The binder covers a largely hydrophobic surface of its target, formed mostly by β-strands and bordered by loops and a short helix. The target is a late embryogenesis abundant protein LEA-2 subgroup domain-containing protein from Nitrososphaerota, and the binder is a 64-residue minibinder with two helices. All structures and binding outcomes here are computed, not measured.

Target sequence: MSAFGYSQYAAASQIGVEITESDLVEKTDLGSAYNVELKFENPSLLMLTAGETDFFVIADGQTIGEGQLEPFTLPALGNKEVKGTFQTSTEINSENTPVVKISGVSKYDVFFTTIDVPFVFYPTEEQAREFIHQE

Starting binder: EKEINKKLKKFAKDAQKQIKDQVKEQVKKLGLSSSLAKQLLLQMITIPVLAAIAFVLAWANNKQ

Each design mutates the baseline, meaning the best binder so far, beginning with this one.

## Design 1: W59Q and A60W

Bearing W59Q and A60W, the binder is predicted to bind far less strongly. Its Trp59 lies against target Tyr34, Phe86, Thr88 and Ile132, whereas glutamine only grazes Phe131. Binder Ala60 touches target Phe131, but tryptophan there finds no steady partner. Either loss could be responsible, and neither mutation is kept.

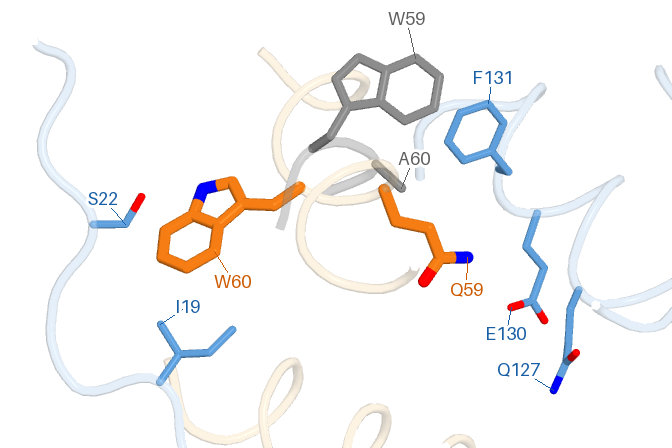
W59Q and A60W near target Glu130 and Phe131, with the old binder laid onto the new pose: old side chains gray, new ones orange, target residues blue. Throughout, dashed lines are the polar contacts of just the one model drawn; the text follows the consensus of the predictions, so the two can differ.

## Design 2: L50E

L50E is worth a look, because it leaves predicted binding about the same. Leucine touches target Ile15 and Val17, while glutamate keeps only Val17. Tolerance of a charge suggests a partly exposed position. The baseline stays.

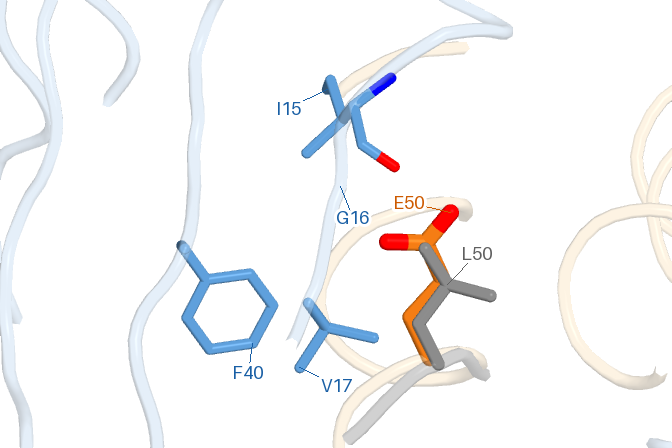
L50E beside target Ile15 and Val17.

## Design 3: Q16F

With Q16F present, the binder's hold is expected to loosen. In the first helix, a glutamine that skims target Ser13 becomes a ring resting on Tyr9 and Ala12. Binder contacts with target Ser13, Ile19 and Leu46 disappear elsewhere, perhaps outweighing the gain. The mutation is dropped.

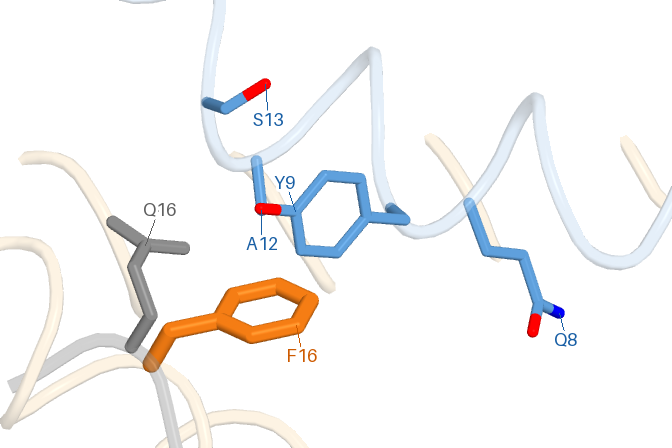
Q16F with target Tyr9, Ala12 and Ser13.

## Design 4: Q22M

Q22M is evaluated next, and the modelled binder is about as tight as the baseline, which stays. Methionine still touches target Val120 but cannot keep glutamine's hydrogen bond to its backbone. Binder Gln26 also loses its bond to the backbone of target Pro118, so neither bond appears essential.

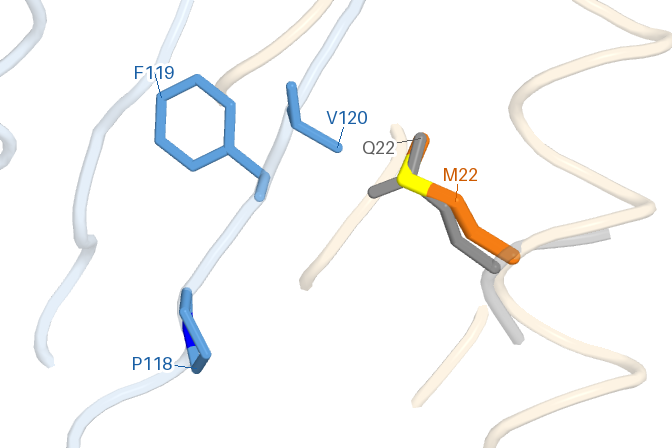
Q22M alongside target Pro118 and Val120.

## Design 5: L41W

Applied to this binder, L41W is predicted to benefit binding. Leucine in the second helix scarcely reaches target Val117, while tryptophan settles against Ile115. The larger ring probably covers hydrophobic surface beyond leucine's reach. This design becomes the baseline.

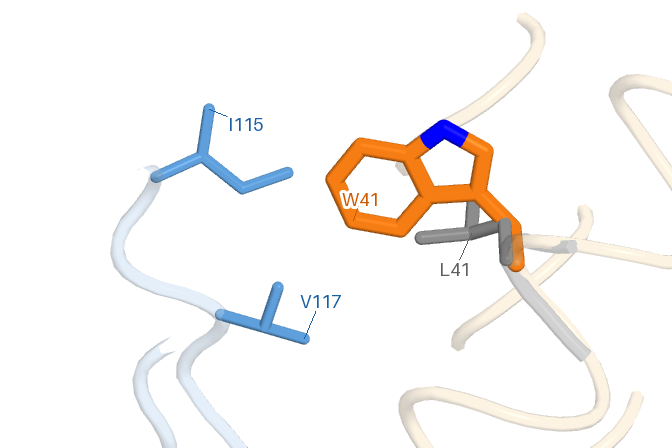
L41W next to target Ile115 and Val117.

## Design 6: S35H and W41Q

Carrying S35H and W41Q, the binder is predicted to bind much less strongly. Histidine weakens serine's contact with target Gly5, and glutamine gives up tryptophan's contact with target Ile115. This fits a need for hydrophobic bulk at binder position 41, though S35H may share the blame. Both are discarded.

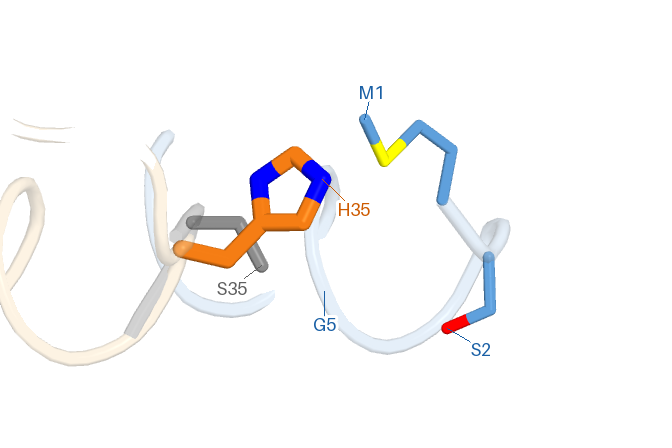
S35H near target Met1, Ser2 and Gly5.

## Design 7: Q18E and F55L

Q18E and F55L merit a look, because together they hardly move computed binding. Glutamate preserves glutamine's contacts with target Phe121 and Tyr122, including the backbone hydrogen bond. Leucine retains target Val36, Leu38, Phe55 and Gly84 but loses Leu69, Thr85 and Phe86. A smaller hydrophobic residue seems adequate here, although new binder contacts with target Val117 and Ser32 may compensate. The baseline is unchanged.

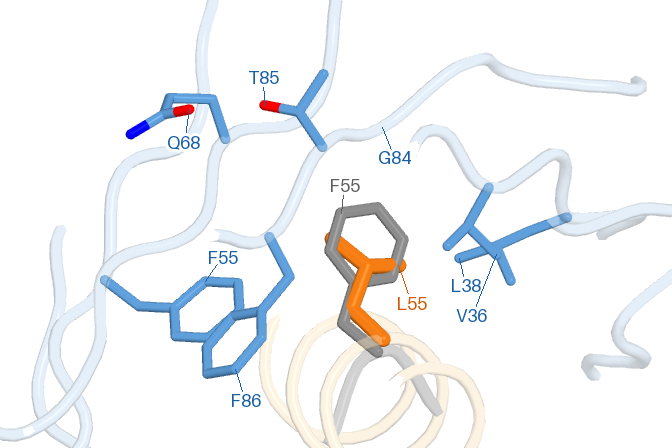
F55L among target Val36, Leu38, Phe55 and Phe86.

## Design 8: L40N

Provided L40N is present, the predicted hold loosens. Leucine only brushes target Leu46 and Leu48, and asparagine actually sits more firmly against Leu46. However, neighbouring binder Lys38 and Gln39 lose contacts with target Gln8, Tyr9 and Leu46, so the polar replacement may unsettle this end of the second helix. Leucine stays.

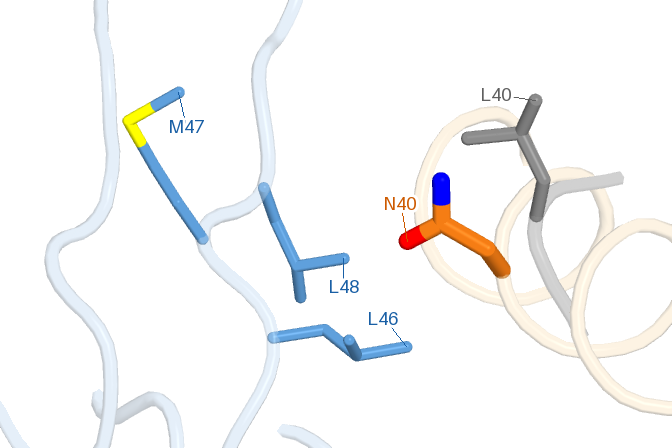
L40N beside target Leu46 and Leu48.

## Design 9: Q43H and P48G

Here Q43H and P48G are evaluated, and the result is a tighter predicted binder than the baseline. Glutamine hydrogen-bonds to target Asn42 and Ser44. Histidine keeps the Ser44 bond, nestles against that residue and still touches Ile15, Leu46 and Leu48, while leaving Ala12 and Asn42. Glycine loses most of proline's contact with target Ser106 and Phe119.

The contacts do not readily explain the gain. Removing a mid-helix proline may ease strain, but neither mutation is tested alone. Both join L41W in the baseline.

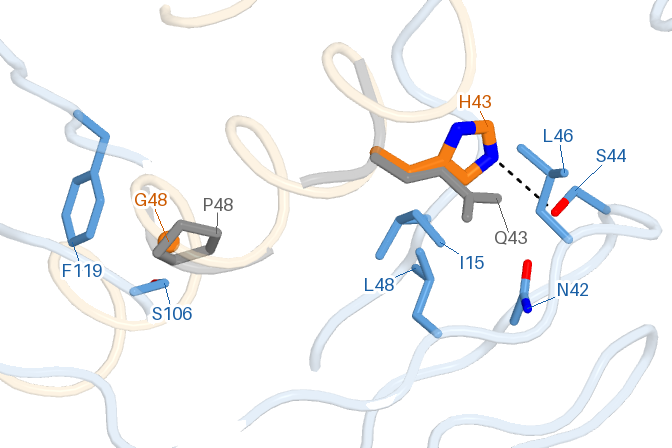
Q43H and P48G with target Asn42, Ser44, Ser106 and Phe119.

## Design 10: Q26L

In this binder, Q26L is predicted to be detrimental. Leucine still touches target Pro118 but cannot hydrogen-bond to its backbone as glutamine does. That bond also vanishes with Q22M at no evident cost, so its loss is an incomplete explanation. Glutamine is retained.

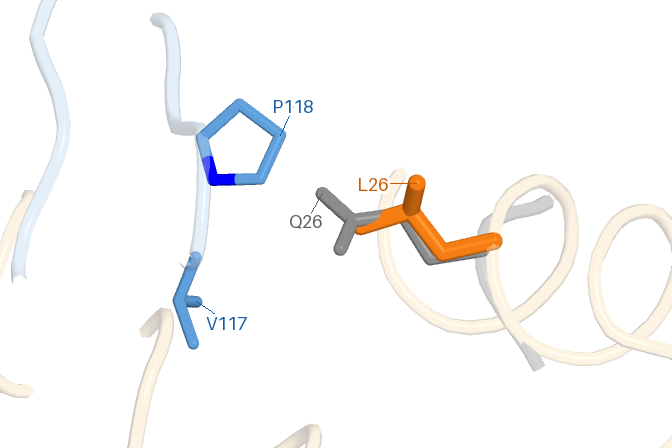
Q26L near target Val117 and Pro118.

## Design 11: L50Y

Bearing L50Y, the binder has essentially unchanged predicted affinity. Tyrosine leans on target Val17 just as leucine does, and its ring gains no new partner. As with glutamate, the position looks permissive. The baseline stands.

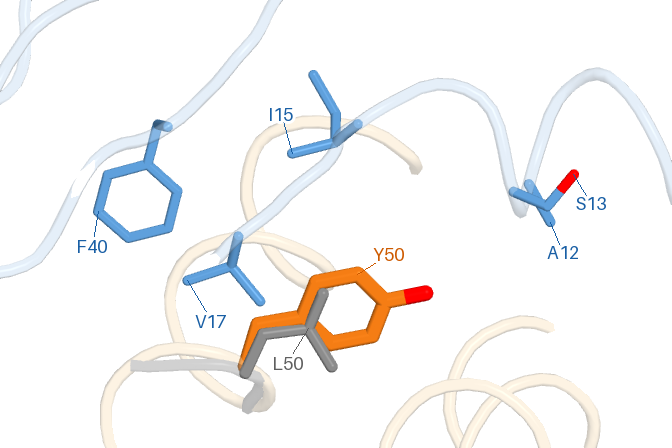
L50Y with target Ile15, Val17 and Phe40.

## Design 12: A52I

A52I deserves a look, because it severely impairs modelled binding. Alanine sits against target Phe55, whereas isoleucine makes no lasting contact. The binder shifts, losing contacts with target Ala12 and Val110 as well. There is probably too little room for a branched side chain, and alanine stays.

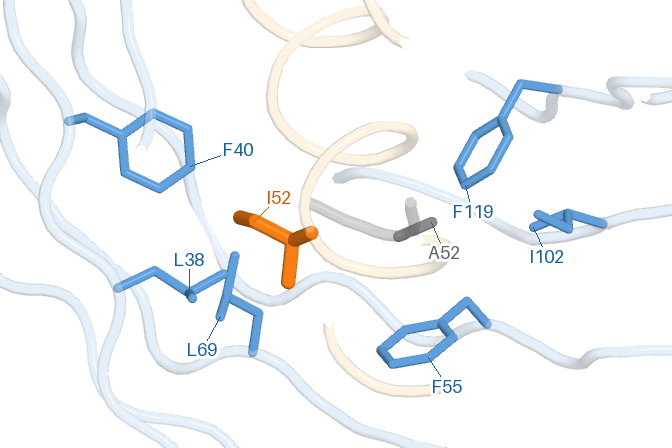
A52I among target Phe55, Ile102 and Phe119.

## Design 13: W59F

With W59F in place, the binder's grip is expected to hold. Phenylalanine keeps target Tyr34, Phe86 and Thr88, trading Ile64 and Ile132 for Ile92. This hydrophobic patch apparently accepts a smaller ring, but the baseline keeps tryptophan.

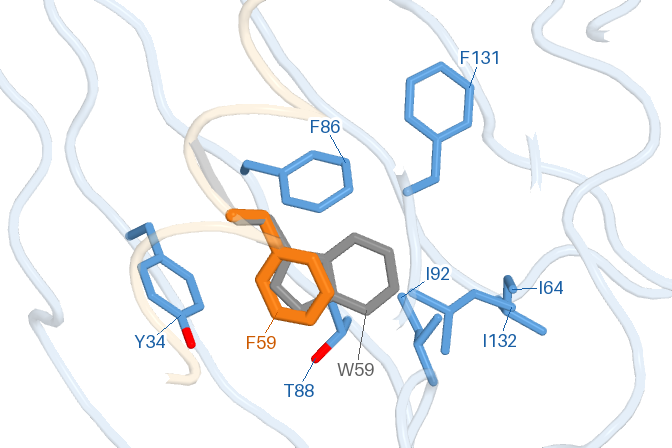
W59F amid target Tyr34, Phe86, Thr88 and Ile92.

## Design 14: I47R and L50N

The pair under evaluation is I47R and L50N, and the predicted binder is looser than the baseline. Isoleucine touches target Ile15 and Phe40. Arginine exchanges Ile15 for Phe72 and hydrogen-bonds to target Thr53, Ser106 and Tyr108. Asparagine keeps target Val17 and adds a bond to the Ile15 backbone. Burying arginine's charge may cost more than these bonds repay, although the pairing leaves the cause open. Neither is kept.

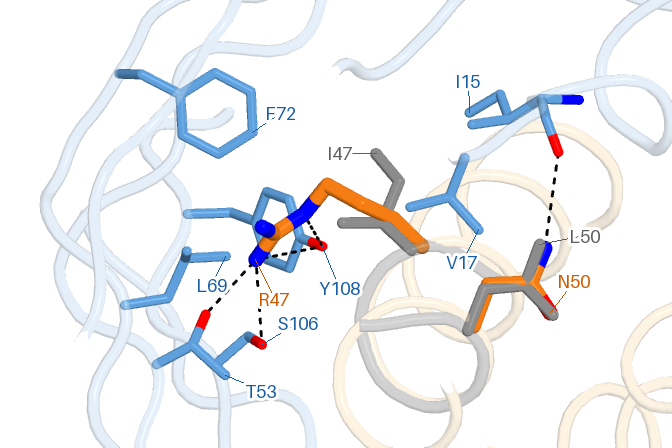
I47R and L50N with target Ile15, Val17, Thr53, Ser106 and Tyr108.

## Design 15: L50Y and W59M

Applied together, L50Y and W59M are predicted to be neutral. Tyrosine again touches target Val17, and methionine, like phenylalanine, meets target Tyr34, Phe86, Thr88 and Ile92. Binder position 59 therefore seems to need hydrophobic character more than aromaticity. The baseline remains.

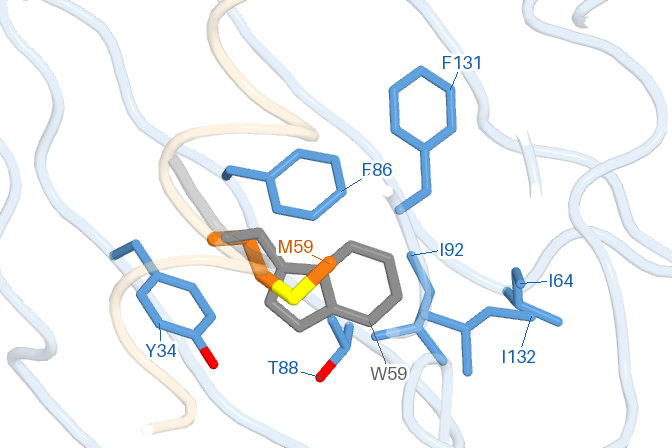
W59M amid target Tyr34, Phe86 and Ile92.

## Design 16: F11S and A15L

Carrying F11S and A15L, the binder is computed to bind less strongly. Its Phe11 covers Gln127, Glu130 and Phe131 on the target's helix, where serine offers only a hydrogen bond to Gln127. Leucine touches target Phe121, as alanine already does. Lost aromatic packing is a plausible cause, but crowding by leucine is also possible. Both are dropped.

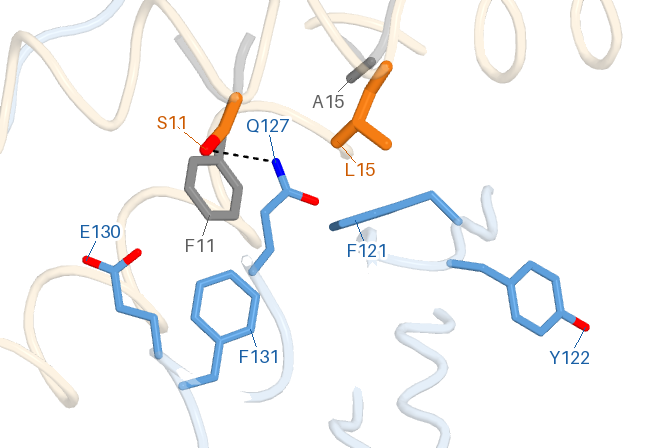
F11S and A15L near target Phe121, Gln127 and Phe131.

## Design 17: I4F and Q22I

I4F and Q22I are worth examining, because they impair predicted binding. Phenylalanine keeps the contact with target Ile19, while isoleucine at binder position 22 loses the hydrogen bond to target Val120 and nearly all contact with it. Since methionine is tolerated without that bond, packing may matter more, though I4F could contribute. Neither is carried forward.

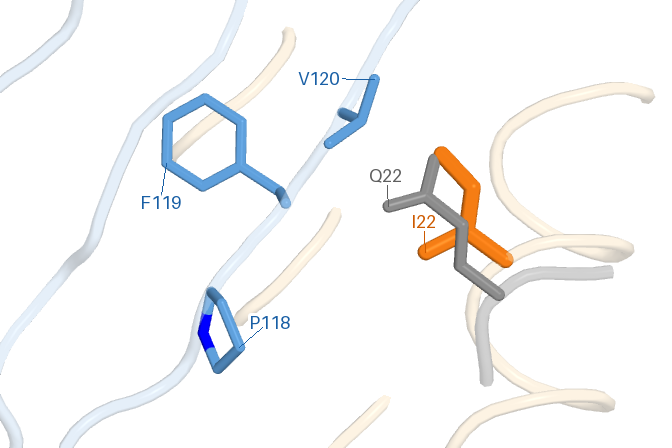
Q22I alongside target Pro118, Phe119 and Val120.

## The resulting binder

The best binder overall is design 9, carrying L41W, Q43H and P48G. It is predicted to bind better than the start, and its interface is modelled with confidence.

Final sequence: EKEINKKLKKFAKDAQKQIKDQVKEQVKKLGLSSSLAKQLWLHMITIGVLAAIAFVLAWANNKQ

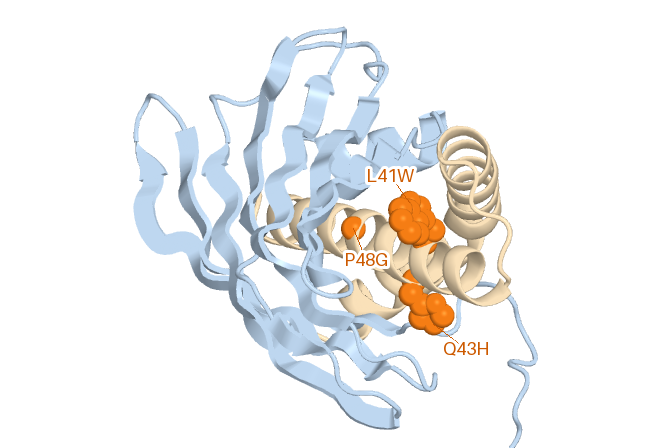
The whole final complex, with the target pale blue, the binder pale orange and the side chains from L41W, Q43H and P48G as orange spheres.

## What the predictions favor

The predictions favor a hydrophobic second helix laid along the target's strands. On the binder, that means a large nonpolar side chain at position 41 to reach target Ile115, a small alanine at 52 facing target Phe55, and probably an uncharged, hydrophobic residue at 47. Binder His43, beside target Ser44, is favored together with Gly48. Binder positions 55 and 59 make broad hydrophobic contacts but allow some latitude: leucine appears acceptable at 55, and phenylalanine or methionine at 59. Position 50 accepts glutamate or tyrosine.

On the binder's first helix, the models support keeping Phe11 against the target's helix, glutamine or methionine at 22 against target Val120, and Gln26 beside target Pro118.

They argue most clearly against isoleucine at binder position 52, and also against phenylalanine at 16, leucine at 26 and asparagine at 40. Paired mutations suggest avoiding polar replacements at 11, 41, 47 and 59, and bulk at 60. Additional hydrogen bonds do not ensure better predicted binding, so preserve the hydrophobic fit first.